# Antibody Fv variants against a bacterial DnaD domain-containing protein

The target was a DnaD domain-containing protein from Bacteria.

Target sequence: MFFSVEFICSVGIPLSEIAITELGEFCNTFGSELIIEAVNRAIDENAPKWRYIRSILVSWEKKRVKTINDVAALDSQFEISK

Starting antibody Fv, numbered sequentially along each chain: VH: EVQLQQSGTVLARPGASVKMSCEASGYTFANHALHWLKKRPGQGLEWIGTIFAKYGFISYNQRFKGKAKLTAVTSTSTAYMELSSLTNEDSAVYYCTRPADIPGYGPSFGYWGQGTTLTVSS VL: DIQMTQTTSSLSASLGDRVTISCRASQDISKYLTWYQQKPDGTVKLLIYYTSNLYSGVPSRFSGSGSGTDYSLTISNLEQEDVANYFCQQGYGLPLTFGGGTKLEIK

Folding the sequences together gives this model.
């Protein structure tokens, strides 16, 4: 729990008190590897904000993502469907 | 006691590369972000980027992509920054820093290395 | 990028004075503002985070305020040890950016 808050803030993404509470709930669902991947995607899209990170995590939760391999599989299916 | 010990003064010629180091002690190096900053006289500090060794996380200021390369060796608790294709604009004091242990609010740098002076001259 | 401006580059004041150092952001930074002290020997100390929170070990004569784009560091009852360069940093957005600093001297 505290690790995810410290990681996100320490790399330059500010978290409000409300955002910290929401992140805590996502940490019950996702491991640190997936949280870090969501942060990397937000930075790559020039949207390094909690709101954008949150949108990624909500999407993965709906798609029942459990591991980083699940994310890779989703990316592969998206590329195929284009 | 958290300490960040940086490598010594570097004199370099234009076009060369330099690799400087930041050795950490007093905490678990891999579990904390480490940032690099540039200071030129008469200017404010510039943020170069950050590395979080445990997760292989690296993020750069766009202005320094291609100029700076950040790496880390966790077994020796040492972060490295390589600067390539040096010009006079790279002459500066470079700091490594670690955020203070403050939950939330973005990084506020509580621990600073002593700085590494790089002089690039023809 | 968010520009941080400290228009006063140097200040001279007397022991016991109260001084205020200003820092302005080019856009709203929602109080994600940090103040640092750099002593003449080069050592840097964190003073204040999130506009007004005093970092551990910092004397209470230091205080911070502000919102939006305008922020201030106030030093009350100046002491000789306060001779230093004071600079701000925004933590609202990447890349992180810093003010140019205000050098404080005691006459």
């Amino acid at each position: 729990m505290f690790f995810s808050v410290e990681f996100i803030c320490s790399v330059g993404i500010p978290l409000s008190e409300i955002a910290i509470t929401e992140l805590g709930e996502f940490c019950n669902t996702f491991g640190s590897e997936l949280i870090i991947e969501a942060v990397n995607r937000a930075i790559d899209e020039n949207a390094p904000k909690w709101r954008y990170i949150r949108s990624i995590l909500v999407s993965w939760e709906k798609k029942r993502v459990k591991t980083i391999n699940d994310v890779a599989a989703l990316d592969s299916q998206f590329e195929i469907s284009k | 006691e958290v300490q960040l010990q940086q490598s010594g003064t570097v004199l370099a010629r234009p076009g060369a590369s330099v690799k400087m180091s930041c050795e950490a002690s007093g905490y678990t190096f891999a579990n904390h972000a480490l940032h690099w900053l540039k200071k030129r006289p008469g200017q404010g500090l510039e943020w170069i980027g950050t590395i979080f060794a445990k997760y292989g996380f690296i993020s750069y200021n766009q202005r320094f992509k291609g100029k700076a390369k950040l790496t880390a060796v966790t077994s020796t608790s040492t972060a490295y920054m390589e600067l390539s294709s040096l010009t006079n604009e790279d002459s500066a004091v470079y700091y490594c820093t670690r955020p203070a242990d403050i939950p939330g609010y973005g990084p506020s740098f509580g621990y600073w290395g002593q700085g590494t002076t790089l002089t690039v001259s023809s | 990028d968010i520009q941080m401006t400290q228009t006063t580059s140097s200040l001279s004041a007397s022991l016991g004075d109260r001084v205020t150092i200003s820092c302005r952001a080019s856009q709203d930074i929602s109080k994600y503002l940090t103040w640092y002290q750099q002593k003449p020997d080069g050592t840097v100390k964190l003073l204040i985070y999130y506009t007004s929170n005093l970092y551990s070990g910092v004397p209470s004569r230091f205080s911070g305020s502000g919102s939006g784009t305008d922020y201030s560091l106030t030093i009350s009852n100046l002491e000789q040890e306060d001779v230093a360069n004071y600079f701000c940093q925004q933590g609202y957005g990447l890349p992180l950016t810093f003010g140019g600093g205000t050098k404080l001297e005691i006459k």

The structures and binding outcomes below were all computed from models, not measured, so every binding effect is a prediction.

## 1. Heavy-chain Y105->R + light-chain L94->I

In the template, here the starting Fv, heavy-chain Y105 in CDR-H3 made only light contact with the target's C9, P14, L15 and E17. Light-chain L94 in CDR-L3 packed against target G12 and P48. The first replacement brought in a long, positively charged side chain, and the second swapped one aliphatic residue for another.

One would expect this variant to bind the target much more weakly than the template, which was kept. The model gave no interface reliable enough to read new contacts from. Arginine's charge may have sat poorly beside C9, P14 and L15, although target E17 could in principle have welcomed it, and the two replacements cannot be separated.

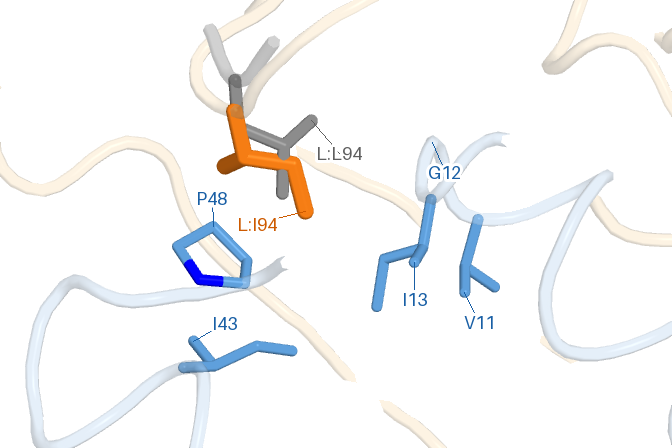
Light-chain L94->I, with the old side chain in gray, the new one in orange and target residues V11, G12, I13, I43 and P48 in blue. Throughout, dashed lines are the polar contacts of just the one model drawn; the discussion ignores those that don't recur across predictions.

## 2. Heavy-chain Y105->M + light-chain G91->D

Heavy-chain Y105 was changed again, this time to an uncharged, flexible side chain. Light-chain G91 in CDR-L3, which lightly touched target G12 and P14, became an aspartate.

Computationally, the binder carrying both replacements bound comparably to the template, which stayed as it was. M105 kept only a slight contact with target C9, and D91 only one with P14. Heavy-chain P107 also lost its packing on S10, and light-chain Y92 its packing on K49. Y105 had gripped little to begin with, which may be why an apolar substitute cost little.

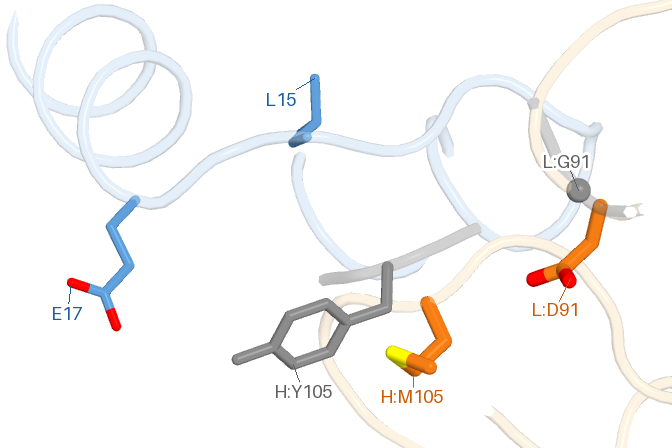
Heavy-chain Y105->M and light-chain G91->D, shown with target residues L15 and E17.

## 3. Heavy-chain Y55->I + G106->S + P107->V

All three replacements were in the heavy chain. Y55 in CDR-H2 packed on target F3 and I36. In CDR-H3, G106 lightly touched C9, P14 and L15, while P107 packed on S10 and G12.

My guess is that the trio strengthens binding, and all three replacements were carried into the new template. In the model, I55 kept F3 and I36 and added F7, S106 packed on P14, and V107 held on to S10 and G12. The unchanged Y105 gained a hydrogen bond to E17 and packed against it. An aliphatic side chain plausibly suits the greasy patch around F3, F7 and I36, but the gain belongs to the three together.

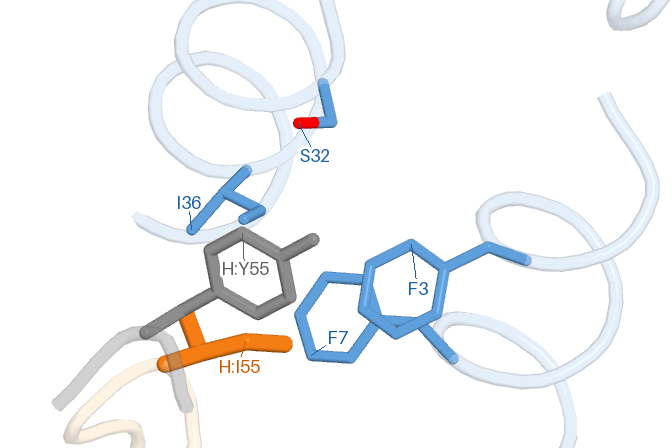
Heavy-chain Y55->I, shown with target residues F3, F7, S32 and I36.

## 4. Heavy-chain H32->Y + light-chain L94->W

In the new template, heavy-chain H32 in CDR-H1 hydrogen-bonded to target E6, and light-chain L94 still packed on G12 and P48. Both positions received larger aromatic residues.

One would expect this variant to bind the target more weakly than the template, which did not change. Y32 lost the bond to E6 and only grazed S10. W94 gained plenty: its side chain hydrogen-bonded to the backbone of V11 and packed on V11, I13, I43 and P48. Elsewhere, though, heavy-chain F57 lost N40, Y105 lost its packing on E17 and V107 lost S10. Tryptophan's bulk may have bought local contacts by disturbing others.

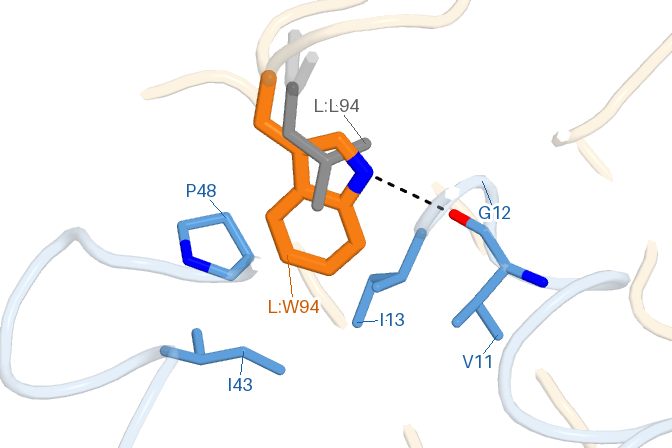
Light-chain L94->W, shown with target residues V11, G12, I13, I43 and P48.

## 5. Heavy-chain F52->Q + light-chain L94->I

Heavy-chain F52 in CDR-H2 packed on target F3 and F7, two aromatic residues. It became glutamine, which is polar and not aromatic. Light-chain L94, on G12 and P48, was changed to isoleucine again.

Computationally, the binder carrying this pair bound far less favorably than the template, which was retained. No dependable interface emerged, so the new contacts are unknown. A polar side chain facing two phenylalanines is a reasonable suspect, but L94->I was present too and cannot be cleared.

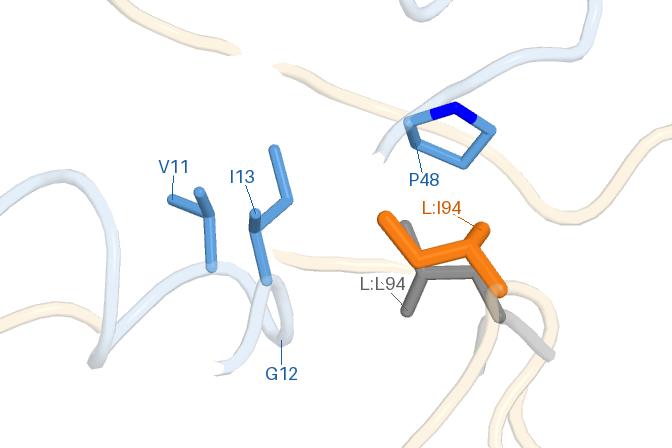
Light-chain L94->I, shown with target residues V11, G12, I13 and P48.

## 6. Heavy-chain I55->V + light-chain Y32->R

Heavy-chain I55, packed on target F3, F7 and I36, was trimmed to valine. Light-chain Y32 in CDR-L1, which packed on P14, became arginine.

My guess is that this combination weakens binding severely; the template stood. The predicted interface was again too uncertain to interpret. The more drastic change was at light-chain 32, where a charge replaced an aromatic ring facing a proline, so I would suspect it first, without proof.

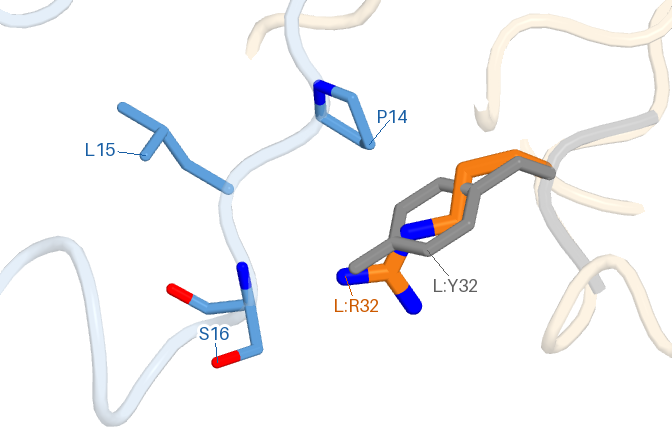
Light-chain Y32->R, laid onto the earlier design's pose, with target residues P14, L15 and S16.

## 7. Heavy-chain F29->L + F52->Y

Heavy-chain F29 in CDR-H1 had no steady contact with the target. F52 packed on target F3 and F7, and its replacement kept the aromatic ring while adding a hydroxyl group.

One would expect this variant to bind the target more tightly than the template, so both replacements were carried forward. Y52 still packed on F3 and F7, and it now also packed on E6 and hydrogen-bonded to it. L29 touched nothing steadily, and Y105 lost its contacts with E17. A ring with a polar tip plausibly suits a site where phenylalanines adjoin a glutamate, though F29->L may have contributed indirectly.

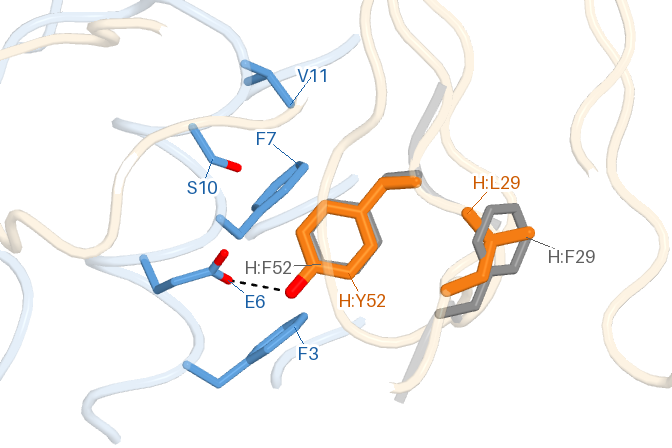
Heavy-chain F52->Y and F29->L, shown with target residues F3, E6, F7, S10 and V11.

## 8. Heavy-chain I55->Y + light-chain L94->V

This variant returned heavy-chain 55 to the tyrosine of the starting Fv, replacing an isoleucine that packed on target F3, F7 and I36. Light-chain L94, on G12 and P48, was shortened to valine.

Computationally, the binder carrying both bound unfavorably compared with the template, which was left alone. Y55 and V94 reached the same target residues as their predecessors; the one listed loss was Y52's packing on F3. The bulkier tyrosine may have crowded its neighbor there, but the contacts explain the result only thinly.

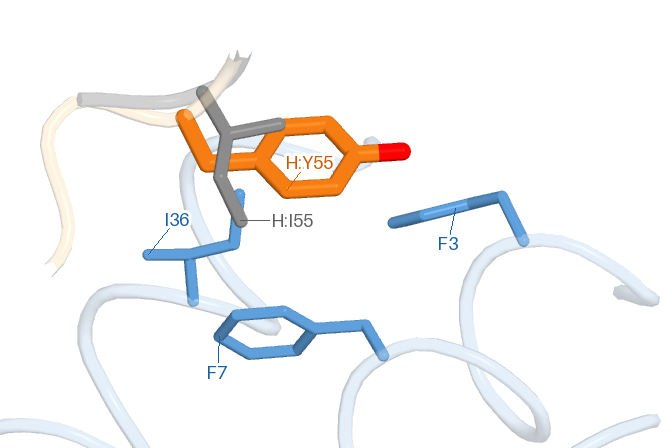
Heavy-chain I55->Y, shown with target residues F3, F7 and I36.

## 9. Heavy-chain Y105->L + light-chain G91->Q + L94->V

In this template, heavy-chain Y105 shared a backbone-to-backbone hydrogen bond with target L15. Light-chain G91 grazed G12 and P14, and L94 packed on G12 and P48.

My guess is that the three replacements together weaken binding greatly, and the template remained. No trustworthy interface was predicted. The earlier contacts do not explain so large a drop: an apolar residue at heavy-chain 105 and a polar one at light-chain 91 had been tolerated together before, as methionine and aspartate.

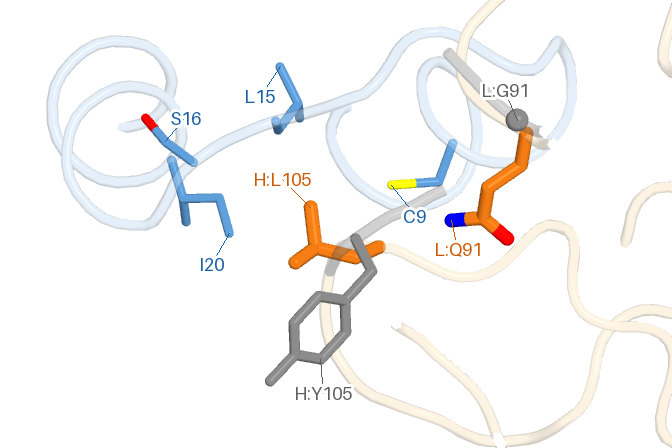
Heavy-chain Y105->L and light-chain G91->Q, shown with target residues C9, L15, S16 and I20.

## 10. Heavy-chain F57->L + light-chain Y32->F

Heavy-chain F57 in CDR-H2 packed on target F7, V11, V39, N40 and I43. Light-chain Y32 packed on P14, and its replacement removed only the hydroxyl group.

One would expect this variant to bind the target about as tightly as the template, which was not replaced. L57 kept F7, V11 and I43, while F32 packed on P14 and L15. Y52 lost F3 and both its contacts with E6 but gained V11, and Y105 regained a hydrogen bond to E17. Leucine is still apolar, which probably let it hold the core of the greasy patch.

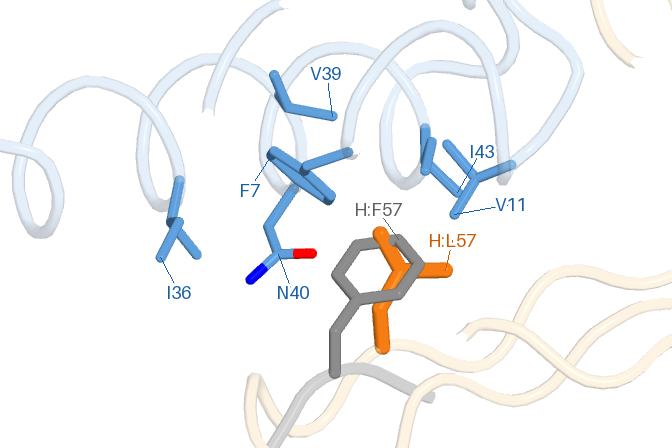
Heavy-chain F57->L, shown with target residues F7, V11, I36, V39, N40 and I43.

## 11. Heavy-chain P99->K + light-chain Y32->F

Heavy-chain P99 in CDR-H3 packed on target S10. Lysine put a positive charge there, within possible reach of E6. Light-chain Y32, on P14, became phenylalanine again.

Computationally, the binder carrying this pair bound far less favorably than the template, which carried on unchanged. K99 did form a salt bridge with E6 and packed on C9 and S10, and Y105 gained a hydrogen bond to E17. But Y52 lost its packing and hydrogen bond on E6, and V107 lost its backbone-to-backbone bond with C9. F32 stayed on P14. The lysine probably competed with Y52 for the same glutamate.

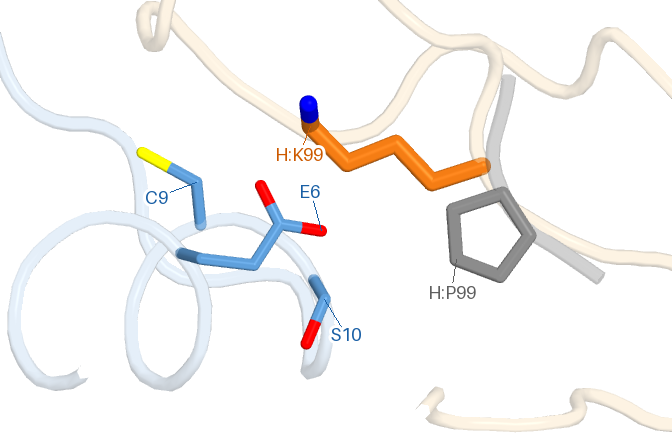
Heavy-chain P99->K, shown with target residues E6, C9 and S10.

## 12. Heavy-chain H32->R + light-chain L96->I

In this template, heavy-chain H32 only brushed target E6, and light-chain L96 in CDR-L3 only brushed G12.

My guess is that the pair strengthens binding, and both replacements joined the template. R32 and I96 still made just those slight contacts. The visible gain was at light-chain Y32, whose side chain now hydrogen-bonded to the backbone of S16. A positive charge near E6 may help, but no salt bridge appeared, and the two replacements were not tested apart.

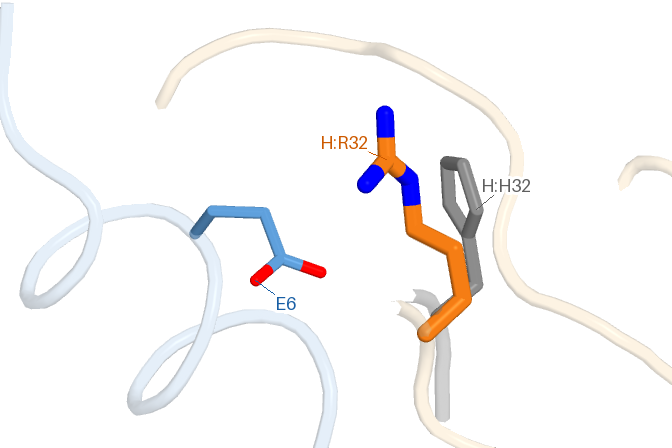
Heavy-chain H32->R, shown with target residue E6.

## 13. Heavy-chain F57->Q + V107->W

Heavy-chain F57 packed on target F7, V11, N40 and I43. V107 packed on S10 and G12 and shared a backbone-to-backbone hydrogen bond with C9. One replacement brought polarity, the other bulk.

One would expect this variant to bind the target far more weakly than the template, which was kept. The modelled interface could not be relied on. Glutamine is a poor match for F7, V11 and I43, where apolar leucine had been tolerated, but tryptophan at 107 may share the blame.

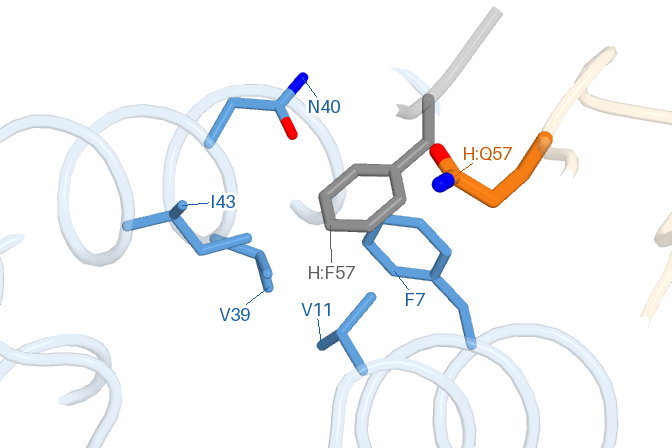
Heavy-chain F57->Q, shown with target residues F7, V11, V39, N40 and I43.

## 14. Heavy-chain P99->S + S106->G

Heavy-chain P99 packed on target S10, and S106 on P14. The second replacement restored the glycine of the starting Fv.

Computationally, the binder carrying both bound far less favorably than the template, which held its place. Once more, no clear interface was predicted. Serine is smaller and more polar than proline, so it may have lost the packing on S10, but the glycine also removed a side chain that had touched P14.

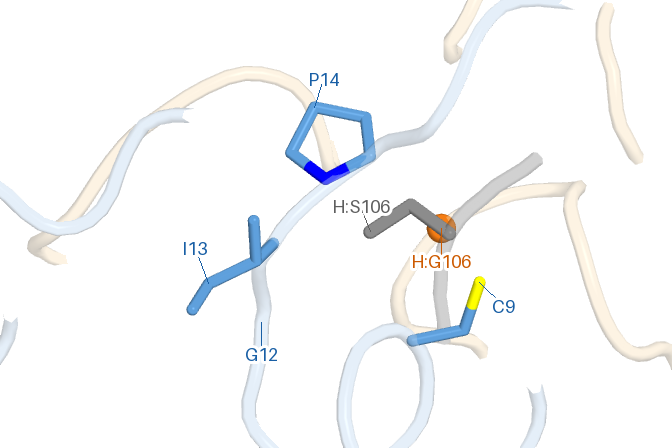
Heavy-chain S106->G, shown with target residues C9, G12, I13 and P14.

## 15. Heavy-chain K54->G + G56->S

Both residues were in CDR-H2, and neither had a steady contact with the target.

My guess is that this pair strengthens binding, and both replacements were carried forward. G54 and S56 touched the target no more than their predecessors had, so the contacts do not explain the gain. An indirect effect on the loop is possible, but nothing here shows it.

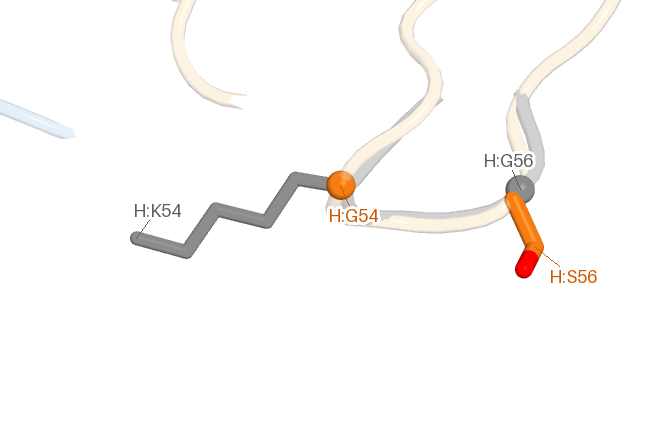
Heavy-chain K54->G and G56->S, with no target residue close enough to be drawn.

## The overall best design

The last variant was the best of the run, with predicted binding far stronger than that of the starting Fv.

Final sequence: VH: EVQLQQSGTVLARPGASVKMSCEASGYTLANRALHWLKKRPGQGLEWIGTIYAGISFISYNQRFKGKAKLTAVTSTSTAYMELSSLTNEDSAVYYCTRPADIPGYSVSFGYWGQGTTLTVSS VL: DIQMTQTTSSLSASLGDRVTISCRASQDISKYLTWYQQKPDGTVKLLIYYTSNLYSGVPSRFSGSGSGTDYSLTISNLEQEDVANYFCQQGYGLPITFGGGTKLEIK

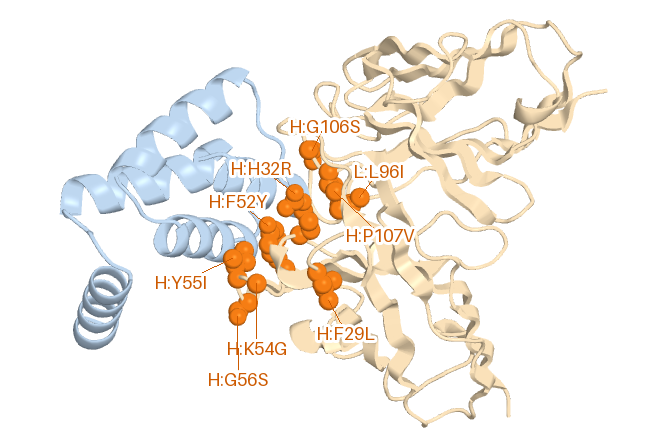
The whole final complex, with the target in pale blue, the binder in pale orange and the side chains that differ from the start as orange spheres.

## What this target wants from a binder

The predictions favor a greasy CDR-H2 against target F3, F7, V11, I36 and I43. Heavy-chain 57 should be apolar: phenylalanine served well, leucine was tolerated, and glutamine appeared only in a variant that failed badly. Heavy-chain 52 favored an aromatic ring, with tyrosine adding a bond to E6. At 55, isoleucine fared better than tyrosine in both directions of that swap, though always with other changes.

In CDR-H3, proline at heavy-chain 99 looks worth keeping against S10, since lysine and serine both came with large predicted losses. Serine at 106 and valine at 107 pair well with P14, and with S10 and G12. Position 105 tolerated methionine once, but arginine and leucine sat in much weaker variants.

On the light chain, position 32 favored an aromatic ring on P14, and arginine there is best avoided. Leucine at 94 should stay: isoleucine, valine and tryptophan all appeared in weaker variants, though never alone. Y92, whose backbone bonds to K49, was never varied.

Above all, the predictions warn against putting polar or charged groups into the greasy patch, and against judging a replacement by its new contacts alone. The tryptophan at light-chain 94 and the lysine at heavy-chain 99 both gained contacts in variants predicted to bind worse.